Minibinder mutations against the probable endolytic peptidoglycan transglycosylase RlpA

A leucine on a loop of the target sits between two of the binder's helices, a nonpolar spot in a site otherwise rich in arginine. The target is RlpA from Chitinophagaceae, and the binder is a helical miniprotein of 87 residues. All structures and outcomes here are computed predictions, and none has been checked by experiment.

Target sequence: MQGQSKDNASASQRTIYGLASYYANKFEGRLTANGEVFSQSKLTAACNVFPLGTKLKVTNLRNRKSVIVRTNDRLHPNTRRIIDLTYTAASKLGFIHAGLARVRIEVVTDK

Starting binder: DEEEEEFYREIADVLVENYVLGGLSELSKREWKRLMRRVPSENPERVLRKVKKKLRRFVKAEGMSEEELERIEEIVEEVIERRAREQ

Predicted complex (target, then binder):
Amino acid sequence: MQGQSKDNASASQRTIYGLASYYANKFEGRLTANGEVFSQSKLTAACNVFPLGTKLKVTNLRNRKSVIVRTNDRLHPNTRRIIDLTYTAASKLGFIHAGLARVRIEVVTDK
Amino acid sequence: DEEEEEFYREIADVLVENYVLGGLSELSKREWKRLMRRVPSENPERVLRKVKKKLRRFVKAEGMSEEELERIEEIVEEVIERRAREQ
Repeated sequence: MQGQSKDNASASQRTIYGLASYYANKFEGRLTANGEVFSQSKLTAACNVFPLGTKLKVTNLRNRKSVIVRTNDRLHPNTRRIIDLTYTAASKLGFIHAGLARVRIEVVTDK
Repeated sequence: DEEEEEFYREIADVLVENYVLGGLSELSKREWKRLMRRVPSENPERVLRKVKKKLRRFVKAEGMSEEELERIEEIVEEVIERRAREQ
């Protein structure tokens, strides 16, 4: 009698919370941690929790807006914020005026 | 309440960091220390005023109370004063 194989492995579900901010314009054109050219017009982020190249869904907890970004940079280890976003990502999240947002960050799994 | 106070201190620290660093995300440990040391080189009253303005915007956006705003403003003042003395 053939036993039923059960795959209980789930996609890695890493959800973290913290304060998000966004880059100053003076970083335009500088190299990020993975060697890419930084641009405020891209949907990218600095985050130390996930490998570079990870796609993240970032949700502003106040207004429930979300954006998908790809990590390409690192934060200084002493900073208290969890993620820095490009201007475009922060604008889509609606917190440019507030300057910071409380966010939920989830890894986006491949389809 | 200790969790609330830690959250308020986190907000204050991040706002002061953002003022000093301009939202810089990638810095060496040496550069980070150097820039954070430079906050006291500006007029502390001007720094405080600008950080409080950003704080008020954040607090309003989050729907936090006036009491919470006042407490975080006190912490911002402490952070700026401490950094000024450490130079």

That leucine, target Leu100, meets binder Val14 and Leu15 from helix 1 and Phe58 from helix 3. Acidic side chains on helix 1 face target Arg80 and Arg81, and the following binder loop runs past target Phe27 and Asp73. Each candidate is made from and compared with the parent sequence, meaning the best design so far. All mutations are in the binder.

Candidate 1. Ala61Gly removes the methyl group from a helix 3 residue whose backbone hydrogen-bonds to target Arg62. The mutation is expected to hurt badly. No reliable binding pose emerges. Glycine could make the same backbone bond, so the likelier cause is that its flexibility loosens this end of the helix.

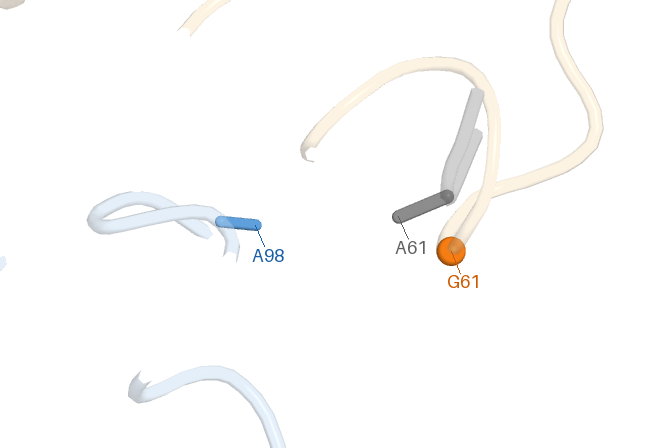
Ala61Gly near target Ala98, with the old side chain in gray, the new one in orange and the target's residues in blue. Throughout, dashed lines are the polar contacts of just the one model drawn; the discussion ignores those that don't recur across predictions.

Candidate 2. Glu17Lys reverses a charge on helix 1, where the glutamate forms a salt bridge with target Arg81 and rests against Thr79 with a hydrogen bond. This is expected to hurt severely, and the binder can no longer be placed with confidence. Lysine probably turns the attraction to Arg81 into repulsion.

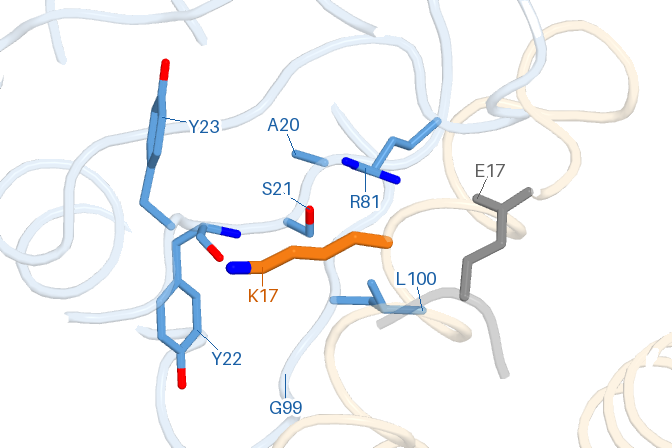
Glu17Lys laid onto the parent's pose, with target Ser21, Tyr22, Arg81 and Leu100.

Candidate 3. Leu15Trp + Lys29Leu changes a helix 1 leucine lying against target Leu100 and a helix 2 lysine that grazes target His76. The pair is expected to make little difference and is not kept. Trp15 spreads over target Ala98, Gly99 and Leu100, while Leu29 only brushes target His76 and Asn78. Position 15 appears to have room for bulk without needing it.

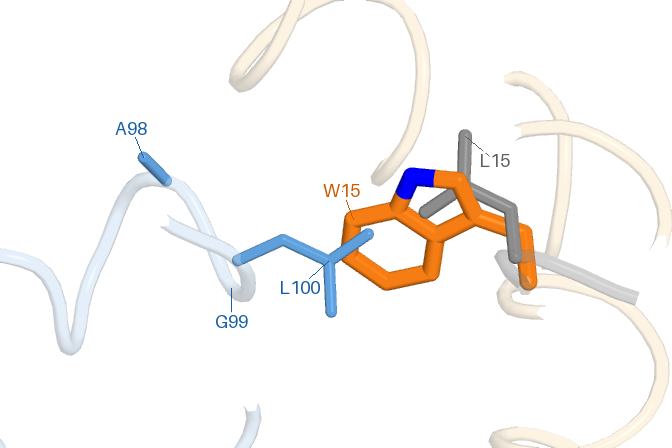
Leu15Trp beside target Ala98, Gly99 and Leu100.

Candidate 4. Glu26Gln neutralizes a loop residue that sits close to the like charge of target Asp73. The expected effect is neutral, so the parent sequence stays. Gln26 touches Asp73 and hydrogen-bonds to it, which looks like a better match, and the contacts do not explain why nothing is gained.

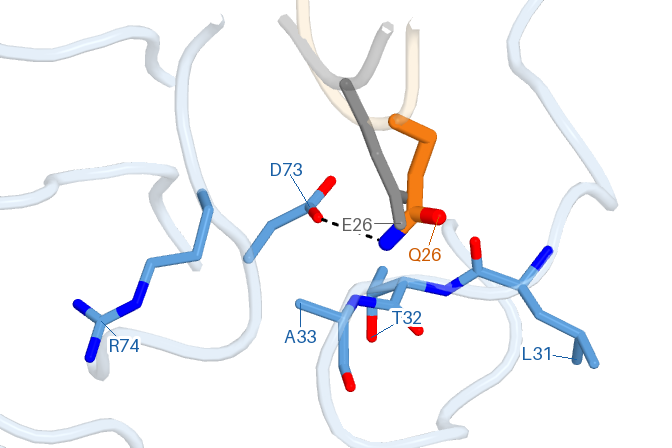
Glu26Gln with target Leu31, Thr32, Asp73 and Arg74.

Candidate 5. Ala61Phe puts an aromatic ring on the residue whose backbone bonds to target Arg62. It is expected to hurt a great deal, leaving no dependable pose. Since glycine also fares poorly, the position seems to need a side chain that is both small and helix-friendly, and the ring may simply not fit.

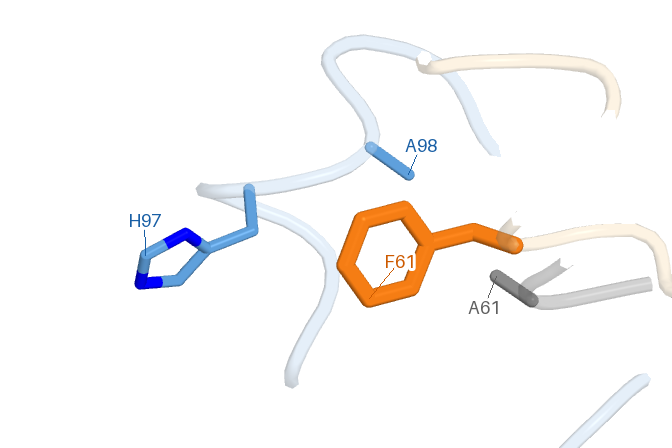
Ala61Phe next to target His97 and Ala98.

Candidate 6. Phe58Leu shrinks the helix 3 side chain that presses on target Leu100. Although the residue stays hydrophobic, the swap is expected to hurt sharply. The modelled complex becomes uncertain, perhaps because leucine lacks the reach and broad face that the ring offers Leu100.

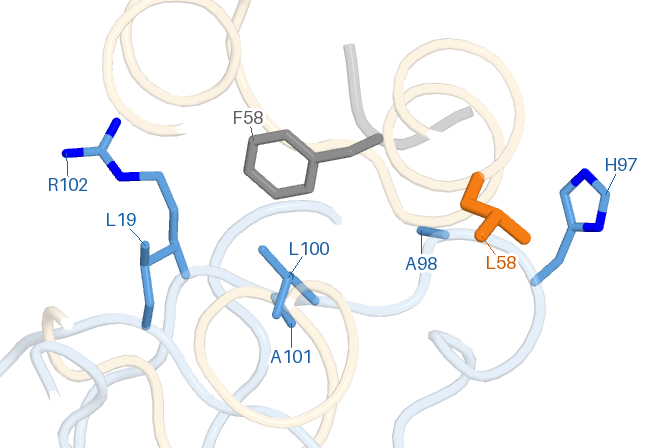
Phe58Leu overlaid on the parent's pose, among target Leu19, Leu100, Ala101 and Arg102.

Candidate 7. Leu24Val shortens the loop residue that leans on target Phe27. This is expected neither to help nor to hurt, and leucine stays. Val24 still reaches Phe27, and its backbone gains a hydrogen bond to target Arg81, suggesting that the full length of leucine is dispensable.

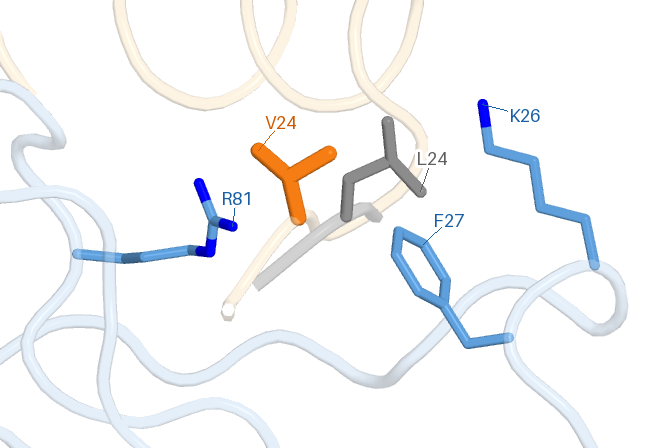
Leu24Val near target Lys26, Phe27 and Arg81.

Candidate 8. Glu10Thr + Glu17Leu takes two acids off helix 1. Glu10 lies against target Leu19 and Arg80, and Glu17 engages target Thr79 and Arg81. Together the mutations are expected to hurt heavily, and no trustworthy pose results. Loss of the Arg81 salt bridge would fit both this candidate and Glu17Lys, but Thr10 may share the blame.

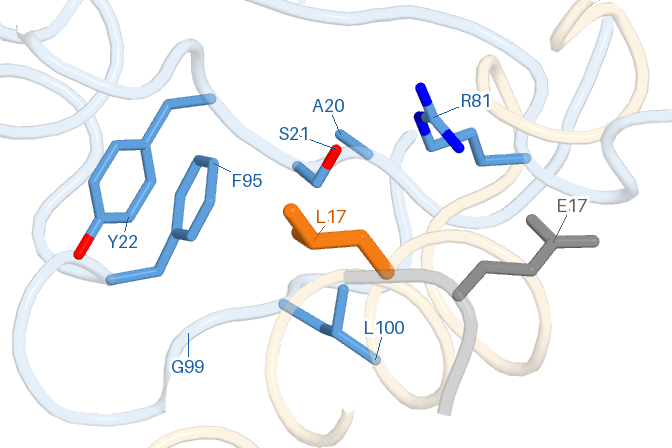
Glu17Leu placed on the parent's pose, with target Ser21, Tyr22, Arg81 and Leu100.

Candidate 9. Asn18Tyr enlarges a helix 1 residue in only faint contact with target Ser21, Arg81 and Leu100. Tyrosine is expected to hurt, though less than the earlier setbacks. Its contacts cannot be read because the pose is unsettled. A plausible reason is that the ring crowds a space suited to a small polar group.

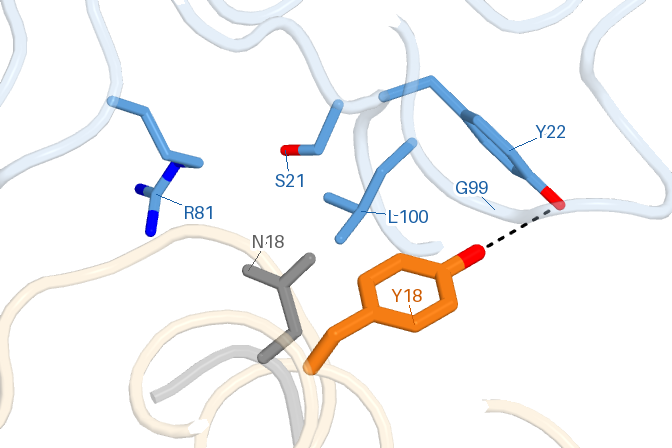
Asn18Tyr among target Ser21, Arg81 and Leu100.

Candidate 10. Lys54Tyr + Phe58Leu alters helix 3, where the lysine skims target Ala98 and the phenylalanine meets target Leu100. The combination is expected to hurt greatly, again without a clear pose. Phe58Leu alone is enough for such a loss, so all that can be said of Tyr54 is that it offers no rescue.

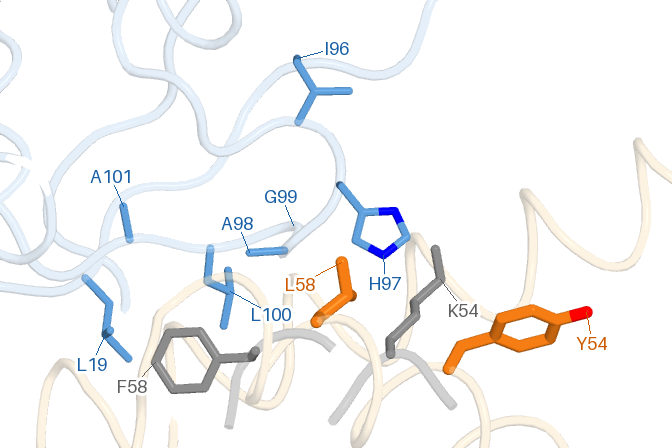
Lys54Tyr + Phe58Leu laid onto the parent's pose, near target His97, Ala98 and Leu100.

Candidate 11. Leu24Pro places proline in the binder loop, replacing the leucine that contacts target Phe27. It is expected to help substantially, and this design becomes the parent sequence. Pro24 nestles against both target Tyr23 and Phe27, and the backbone of binder Gly23 gains a hydrogen bond to target Arg81. Binder Glu17 leaves target Thr79 to lie against Arg80 and bond to its backbone. Proline restricts the backbone and fits well against aromatic rings, so it may hold the loop in a matching shape in a way that leucine and valine cannot.

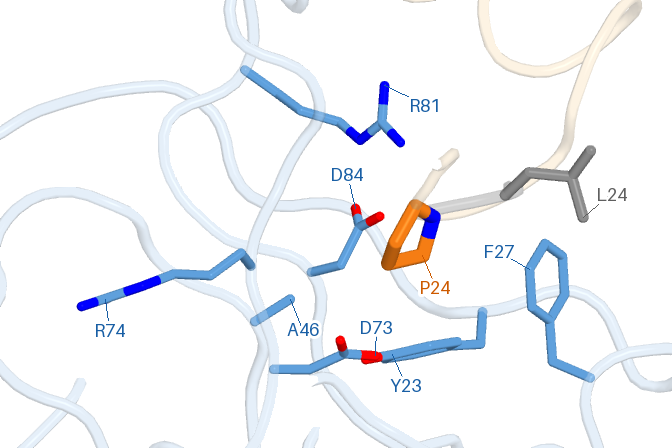
Leu24Pro with target Tyr23, Phe27, Ala46 and Arg81.

Candidate 12. Asp13Arg + Asn18Tyr replaces an aspartate salt-bridged to target Arg80 and an asparagine that now hydrogen-bonds to target Ser21. These helix 1 mutations are expected to hurt badly, and the binder finds no convincing placement. Tyr18 is already unfavorable alone in the earlier parent, and a positive charge facing Arg80 probably adds to the damage.

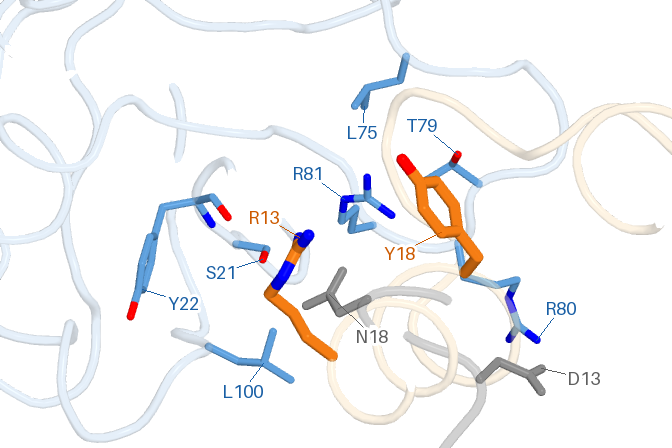
Asp13Arg + Asn18Tyr superposed on the parent's pose, with target Ser21, Thr79, Arg80 and Arg81.

Candidate 13. Arg9Lys + Leu15Phe changes one helix 1 residue at the fringe of target Arg80 and another resting on target Leu100. No real change is expected, and neither mutation is carried forward. Both new side chains keep the old contacts, while binder Glu17 shifts from target Arg80 back to Thr79. As with tryptophan, an aromatic ring at position 15 seems merely tolerated.

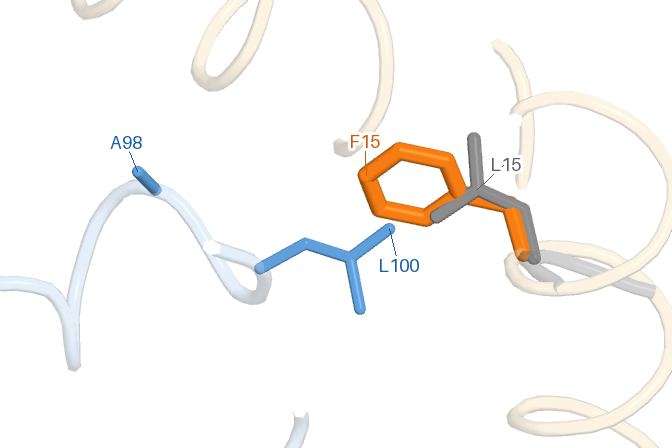
Leu15Phe beside target Ala98 and Leu100.

Candidate 14. Lys29Asn shortens a helix 2 residue that, in this parent, lies against target Pro77. The design is expected to fare about the same, so lysine remains. Asn29 only skirts target His76, Pro77 and Asn78. Binder Ser25 and Ser28 lose their contacts with His76, and binder Pro24 trades target Phe27 for Asp84. This edge of the interface apparently rearranges at little cost.

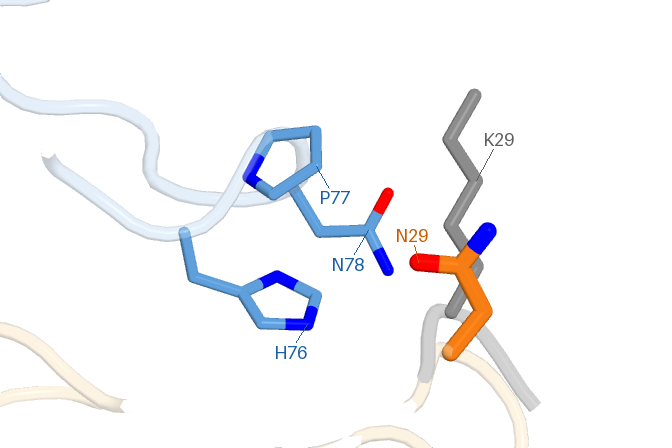
Lys29Asn near target His76, Pro77 and Asn78.

Candidate 15. Arg57His + Ala61Gly changes helix 3, where the arginine leans on target His97, and the alanine touches target Ala98 and bonds through its backbone to Arg62. The pair is expected to hurt severely. His57 hydrogen-bonds to His97 and contacts both it and Ala98, but Gly61 hardly reaches Arg62. Farther off, binder Glu17 moves toward target Thr79, and Pro24 exchanges target Phe27 for Ala46. Candidate 1 makes glycine the likely culprit, while the effect of histidine alone is unknown.

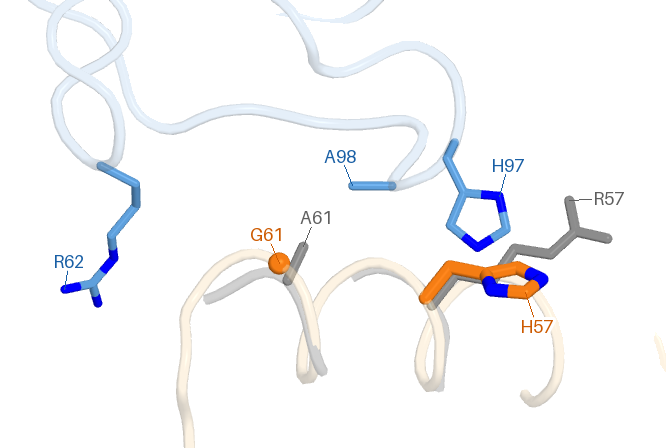
Arg57His + Ala61Gly with target Arg62, His97 and Ala98.

Candidate 16. Phe58Val substitutes a short, branched side chain for the ring that covers target Leu100. Like leucine, valine is expected to hurt a great deal, and the pose is again unresolved. Both probably leave the space beside Leu100 underfilled, and valine is also a poor helix former.

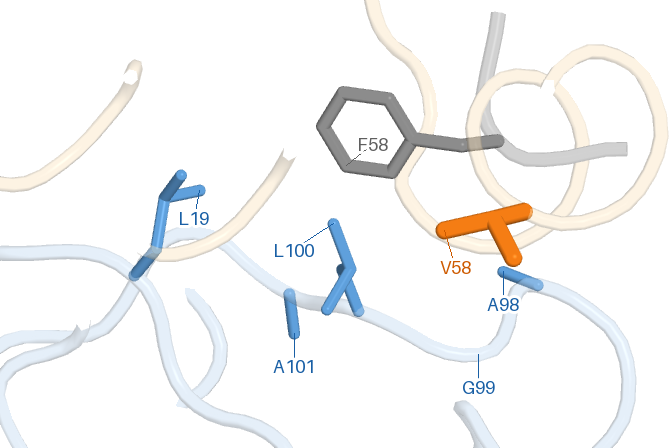
Phe58Val set onto the parent's pose, among target Leu19, Ala98, Leu100 and Ala101.

Candidate 17. Asp13Glu + Glu26Arg lengthens the helix 1 acid paired with target Arg80 and reverses the charge of a loop residue that currently has no lasting target contact. The mutations are expected to help, and both are kept. Arg26 forms a salt bridge with target Asp73, lies along Thr32 and hydrogen-bonds to the backbone of Leu31. Glu13 still touches target Arg80 but loses the salt bridge. Binder Glu10 and Glu17 also release Arg80, Glu17 returns to target Thr79, and Pro24 picks up target Ala46. Arginine, with a charge and reach that glutamine lacks, is the plausible source of the gain, although neither mutation is tried alone.

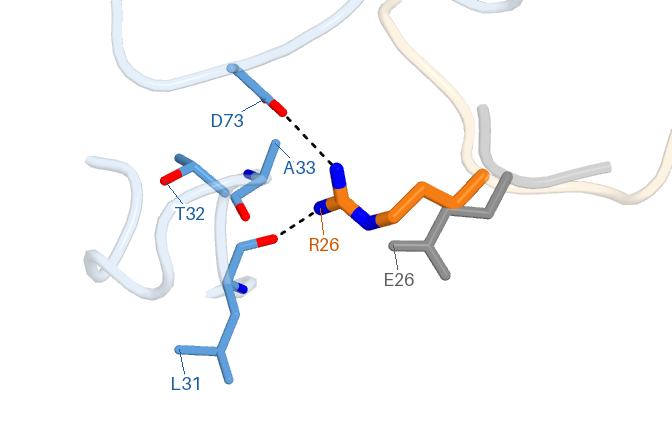
Glu26Arg with target Leu31, Thr32, Ala33 and Asp73.

The best design overall is candidate 17, which carries Asp13Glu + Leu24Pro + Glu26Arg. Relative to the start, these mutations are expected to help greatly, and the interface is modelled with confidence.

Final binder: DEEEEEFYREIAEVLVENYVLGGPSRLSKREWKRLMRRVPSENPERVLRKVKKKLRRFVKAEGMSEEELERIEEIVEEVIERRAREQ

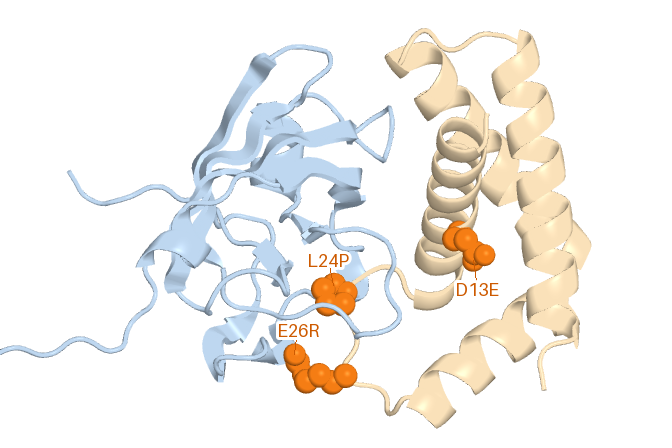
The whole final complex, with the target in pale blue, the binder in pale orange and the side chains that differ from the start as orange spheres.

Against this target, the predictions favor a hydrophobic cluster of binder Val14, Leu15 and Phe58 around target Leu100. Position 58 prefers its aromatic ring to smaller aliphatic side chains, whereas position 15 accepts larger rings without evident benefit. Nearby, position 61 does best as alanine, with its backbone bonded to target Arg62. Helix 1 should present an acidic face to target Arg80 and Arg81, with the clearest evidence for Glu17, and keep a compact polar residue such as asparagine at position 18.

In the binder loop, the predictions favor proline at position 24, which in the final model sits against target Tyr23, Ala46, Leu75 and Asp84, and probably arginine at position 26, opposite target Asp73. Binder positions 9 and 29 appear permissive. The choices to avoid are glycine or a bulky ring at 61, leucine or valine at 58, tyrosine at 18, and positive charge at 17 and possibly at 13.